The target is a DUF2258 domain-containing protein from Thermoprotei.

Target sequence: MAKARLRKVIGGYVTVTLPPENAIELIEKLRERLGRGGEDVEDALRIIRNFDTFYEFMRKKFKEFLYPKKSVSDMIKGNVIVDKVKLIKNGEKLVTIVFDRSVEDRVVEETIRDMGLDLVVEE

Starting minibinder: SYLRNVFVASRRALIEKGASSSSIRKLERESNRLMAKIDRLEREKAREGSERVERALGEAQAANFAHMFDVAQENGVDFLAIVLAN

All structures and binding effects described here were computed, not measured.

The first mutant combined Y2R and F65I, and predicted affinity fell sharply. In the starting binder, Tyr2 had rested against the target's Lys60 and Lys61, and Phe65 against its Thr53, Phe54 and Phe57. Without these two rings, the model could not place the binder reliably, though either replacement could have been responsible.

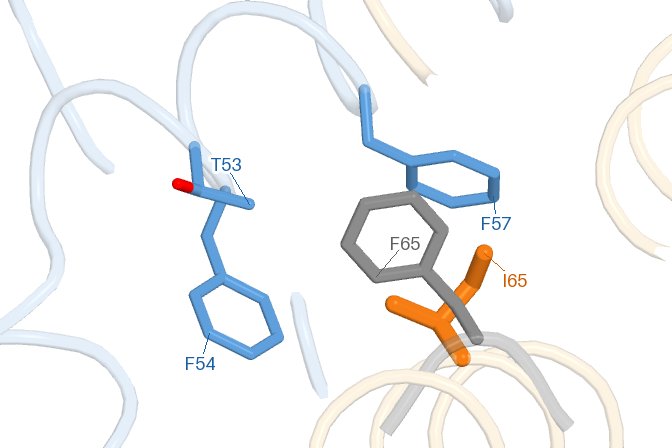
F65I beside target Thr53, Phe54 and Phe57, with the old side chain in gray, the new one in orange and target residues in blue. Here and below, any dashes link polar atoms that lie close in one sampled model; a bond that most other predictions lack is treated as absent in the text.

R55W with F79P also ranked far worse. The binder's Arg55 had touched target Tyr67 and formed a salt bridge with Asp83, while Phe79 had met target Thr53. No dependable bound structure emerged. Proline may have disrupted the binder's fourth helix, but its effect cannot be separated from the loss of arginine.

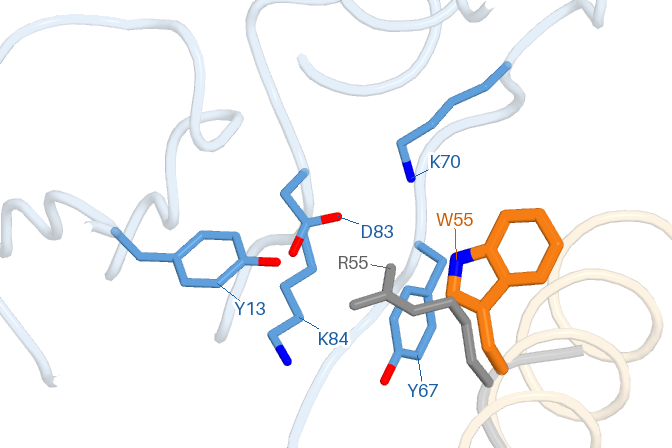
R55W with target residues including Tyr67, Lys70 and Asp83.

Pairing Y2F with L80N brought a predicted loss. Phe2 kept the tyrosine's contacts and added target Phe57. Asn80 traded leucine's packing against target Asp52 and Thr53 for a hydrogen bond to Thr53, and the binder's Phe69 slipped off that threonine. The hydrogen bond may not have repaid the lost packing.

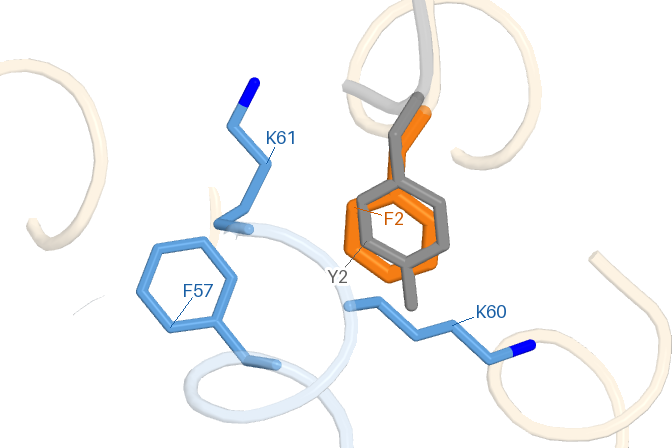
Y2F beside target Phe57, Lys60 and Lys61.

Q61M left predicted affinity about the same, so the starting design remained the parent. The binder's Gln61 had hydrogen-bonded to target Lys63, whereas methionine leaned on target Lys61, apparently an even exchange.

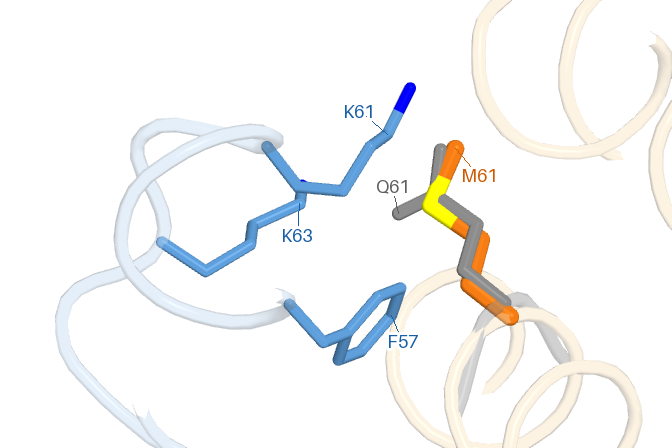
Q61M near target Phe57, Lys61 and Lys63.

With F69Y, the binder became far less likely to bind, by the model. Phe69 had nestled among the target's Arg46, Asn50, Thr53 and Phe54. Tyrosine gained a hydrogen bond to Asn50 but lost touch with Thr53 and Phe54, suggesting that accommodating one extra hydroxyl drew the ring out of a favorable seat.

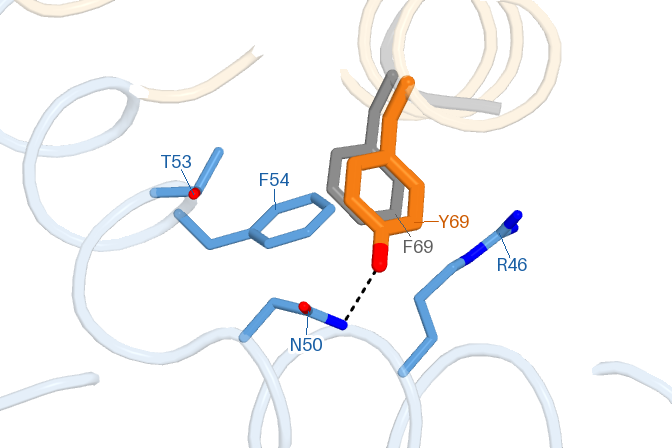
F69Y among target Arg46, Asn50, Thr53 and Phe54.

F65V and L84Y together produced a large predicted loss. Valine still reached target Phe54 and Phe57, but no longer Thr53. Tyr84 lay against target Glu56 as leucine had, and took over a backbone hydrogen bond to target Lys60 from the binder's Val83. Reduced packing at position 65 is a plausible cause, though it was not tested alone.

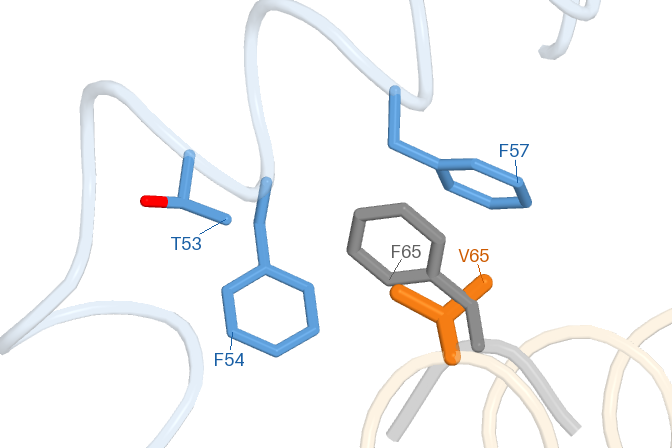
F65V beside target Thr53, Phe54 and Phe57.

The Q61Y mutant ranked worse than the parent. Tyrosine lay against target Lys61 and Lys63 but gave up glutamine's hydrogen bond. Methionine had lost that bond without penalty, and this mutant even gained contacts elsewhere, so the contacts do not explain the decline.

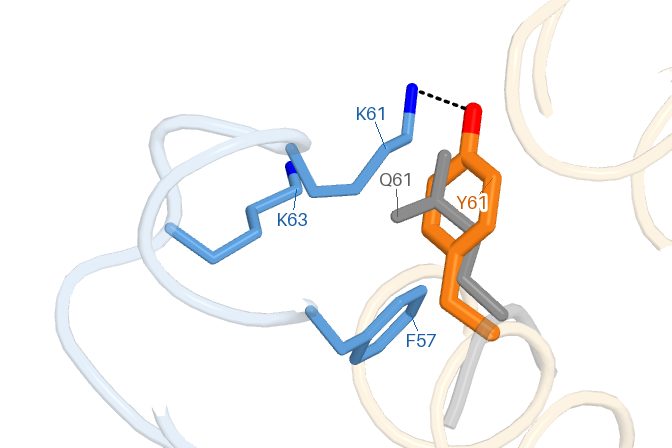
Q61Y near target Phe57, Lys61 and Lys63.

Next came G58D, and predicted affinity increased. Gly58, in the binder's third helix, had only grazed target Tyr67. Aspartate settled against that ring and formed a salt bridge with target Lys63, while the binder's Arg55 was no longer close to the like charge of target Lys84. Filling an empty spot with a complementary charge probably explains the gain. This mutant became the parent.

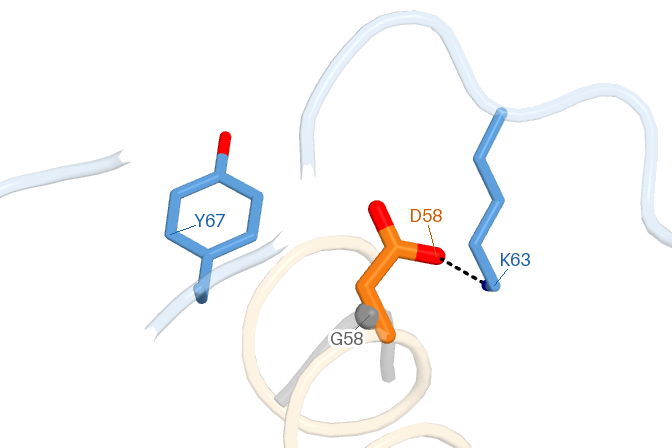
G58D beside target Lys63 and Tyr67.

Y2E plus R55M decreased predicted affinity. Glu2 scarcely reached target Lys61 and made no salt bridge, despite the two lysines that tyrosine had touched. Met55 kept neither of arginine's links to target Tyr67 and Asp83, and the binder's Leu3 and Gln61 lost contacts too. The interface seems to have loosened in several places at once.

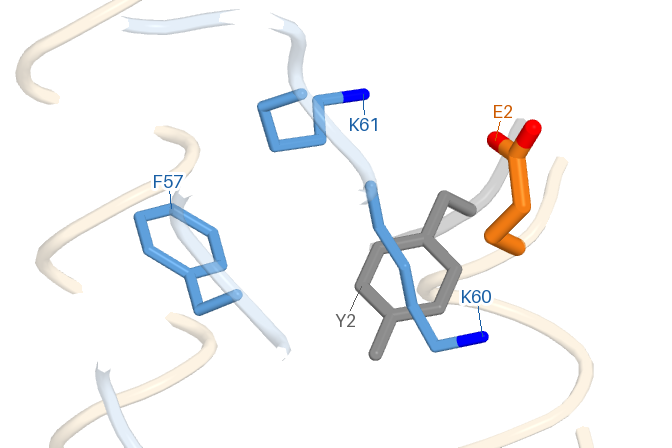
Y2E near target Phe57, Lys60 and Lys61.

A mutant carrying Y2Q and A66E ranked worse. Gln2 held on to target Lys60 but not Lys61. In place of the small Ala66, glutamate touched target Phe54 and paired with Lys69, but also approached the target's negative Asp43. That repulsion, or the packing lost by the binder's Phe69 and Leu80, may have outweighed the new salt bridge.

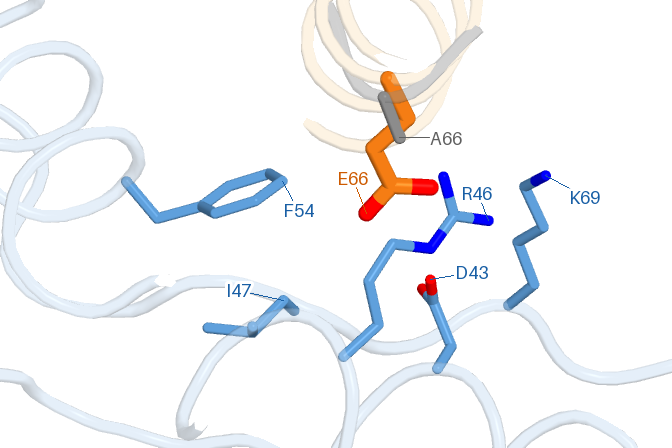
A66E with target residues including Asp43, Phe54 and Lys69.

Combining R55L and F65N made binding far less likely, by the model, which found no convincing arrangement for the complex. Leucine could not reproduce the salt bridge to target Asp83, and the small, polar asparagine was presumably a poor partner for target Phe54 and Phe57.

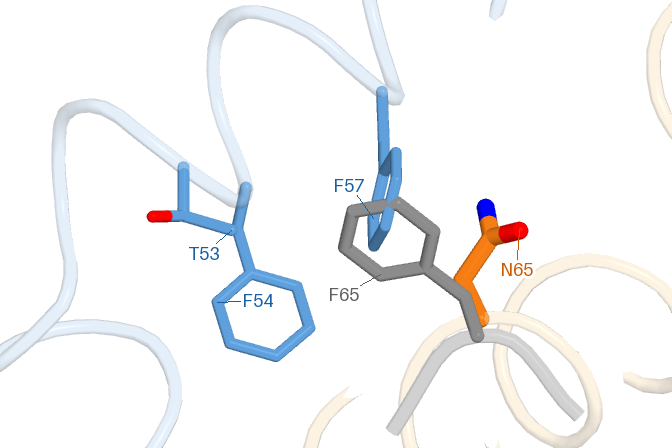
F65N beside target Thr53, Phe54 and Phe57.

L3M with F65I gave a predicted loss. Met3 touched target Phe57 just as leucine had. Ile65, like valine earlier, retained target Phe54 and Phe57 but lost Thr53. New contacts elsewhere did not rescue the mutant, adding to the suspicion that position 65 needed the reach of its ring.

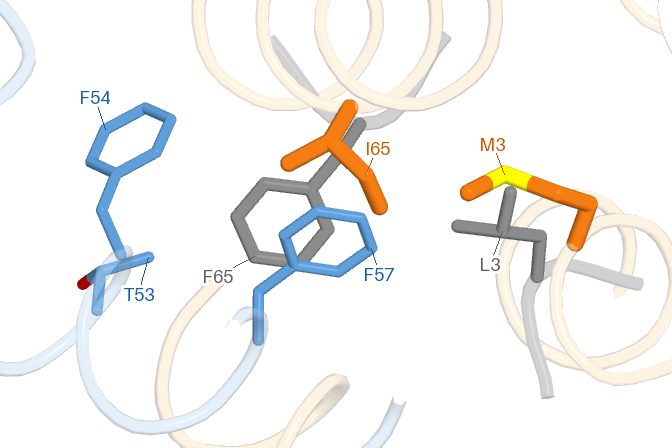
F65I and L3M with target Thr53, Phe54 and Phe57.

Q61E with L84K ranked better, and both replacements passed into the parent. The binder's Glu61 turned a hydrogen bond to target Lys63 into salt bridges with both Lys61 and Lys63. Its Lys84 preserved leucine's packing against target Glu56 and added a backbone hydrogen bond to Lys60. Charge pairing could explain why glutamate fared better than methionine or tyrosine, although Lys84 may share the credit.

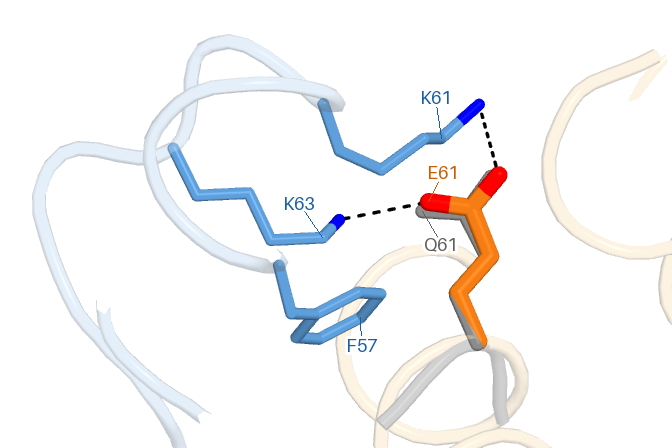
Q61E near target Phe57, Lys61 and Lys63.

After D58Y and A62V, predicted affinity decreased. Tyr58 spread across target Lys63, Leu66 and Tyr67 and hydrogen-bonded to the Tyr67 backbone, while Val62 met target Phe57 more fully than alanine had. However, the Asp58 salt bridge was gone, and the binder's Tyr2, Phe69 and Leu80 each lost some packing. The local additions apparently did not cover those costs.

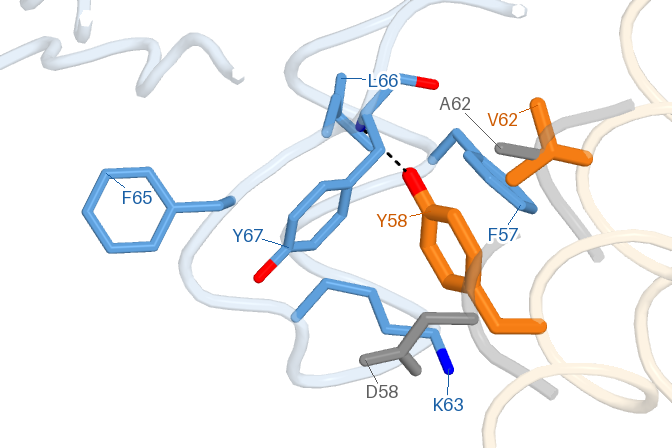
D58Y and A62V with target residues including Phe57, Lys63, Leu66 and Tyr67.

The L3F and F69I mutant ranked far worse. Phe3 kept leucine's contact with target Phe57. Ile69 sat against target Asn50, Thr53 and Phe54 but no longer reached Arg46. Together with the tyrosine result, this suggests a site closely fitted to phenylalanine, though a cost from Phe3 cannot be excluded.

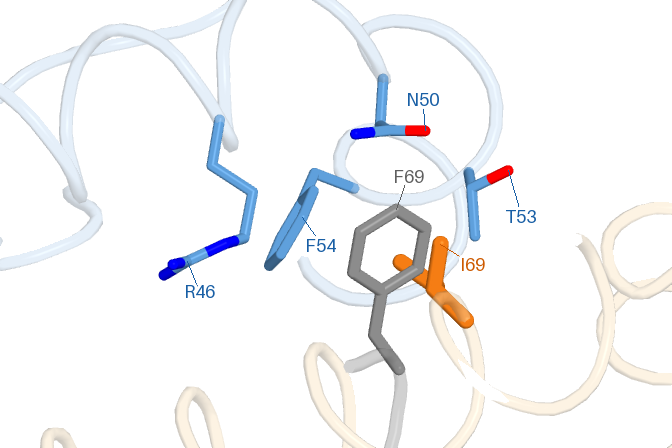
F69I among target Arg46, Asn50, Thr53 and Phe54.

S22R and A62L delivered a predicted gain, and both were carried forward. Ala62 had only brushed target Phe57 and Tyr67, whereas leucine engaged both, along with Phe54 and Leu66. The binder's Ala66 also closed up against Phe54. Position 22 made no lasting target contact as serine or arginine, so filling this hydrophobic patch is the likelier explanation, although Leu62 was not tested alone.

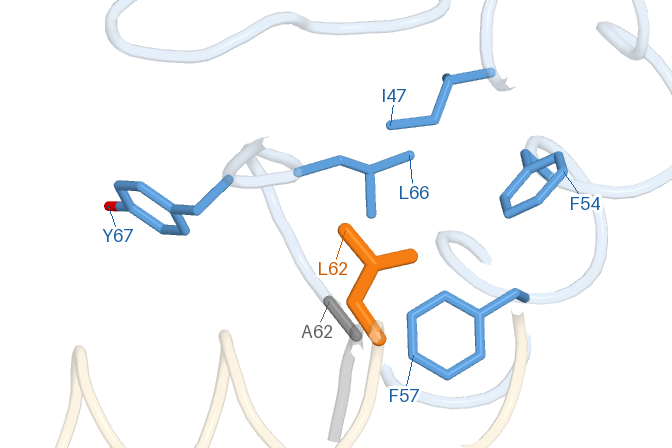
A62L among target Ile47, Phe54, Phe57, Leu66 and Tyr67.

With L62I and L80R, the ranking hardly moved, and the parent was retained. Isoleucine kept target Phe54 and Phe57 but let go of Leu66 and Tyr67. Arg80 gained a salt bridge to target Asp52 while losing leucine's contact with Thr53. The new charge pair may have offset the lost packing, or neither change mattered much.

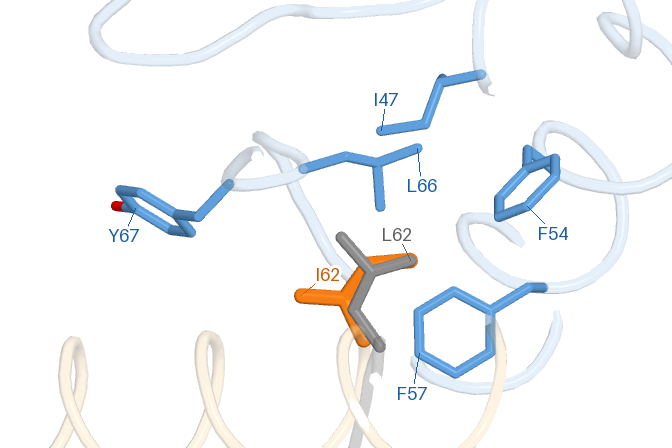
L62I among target Ile47, Phe54, Phe57, Leu66 and Tyr67.

Y2W and L80K left predicted affinity essentially unchanged and were not adopted. Trp2 added target Phe57 to tyrosine's contacts, and Lys80 paired with target Asp52. In exchange, position 80 lost target Thr53 and the binder's Val83 lost its backbone hydrogen bond to Lys60, so the changes may have balanced out.

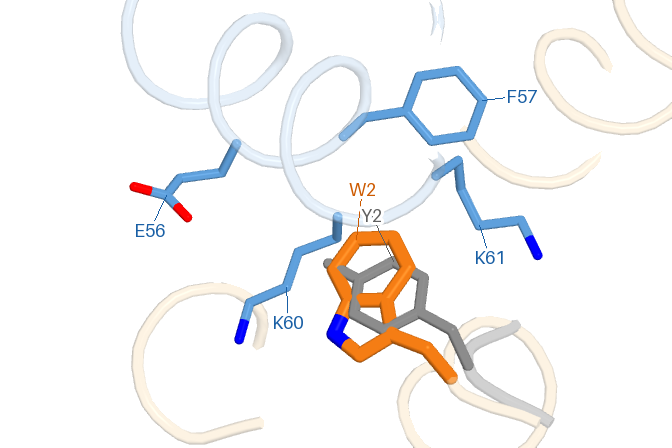
Y2W beside target Glu56, Phe57, Lys60 and Lys61.

The best design overall carried S22R, G58D, Q61E, A62L and L84K. It ranked far better than the start, and its interface was predicted with confidence.

Final sequence: SYLRNVFVASRRALIEKGASSRSIRKLERESNRLMAKIDRLEREKAREGSERVERALDEAELANFAHMFDVAQENGVDFLAIVKAN

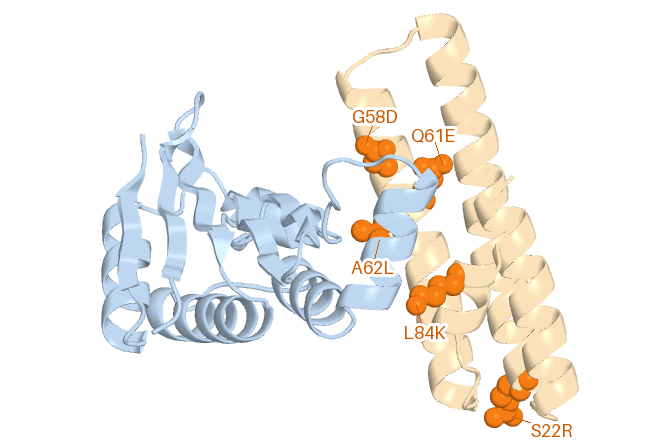
The final complex, with the target in pale blue, the binder in pale orange and side chains that differ from the start as orange spheres.

For this target, the predictions favor a binder whose third helix presents a hydrophobic face to the surface around target Phe54 and Phe57. Leu62, Phe65 and Phe69 form that face, with a small alanine at 66. Beside it, they favor acidic residues at binder positions 58 and 61, which together pair with target Lys61 and Lys63. The best design also retains salt bridges from its Arg55 to target Asp83 and from its Asp70 to target Arg46.

Beyond that helix, the predictions favor an aromatic residue at binder position 2, and packing from Phe79, Leu80, Val83 and Lys84 along target Asp52, Thr53 and Glu56. Position 80 appears to tolerate a positive charge as well.

The clearest thing to avoid is replacing the binder's Phe65 or Phe69, since every mutant that did so ranked worse, even when it added only a hydroxyl. Paired replacements argue more tentatively against removing Arg55 or Asp58, or placing a polar, nonaromatic residue at 2, glutamate at 66 or proline in the fourth helix. In general, the model favors added charge pairs and hydrophobic contacts that leave the existing aromatic packing intact.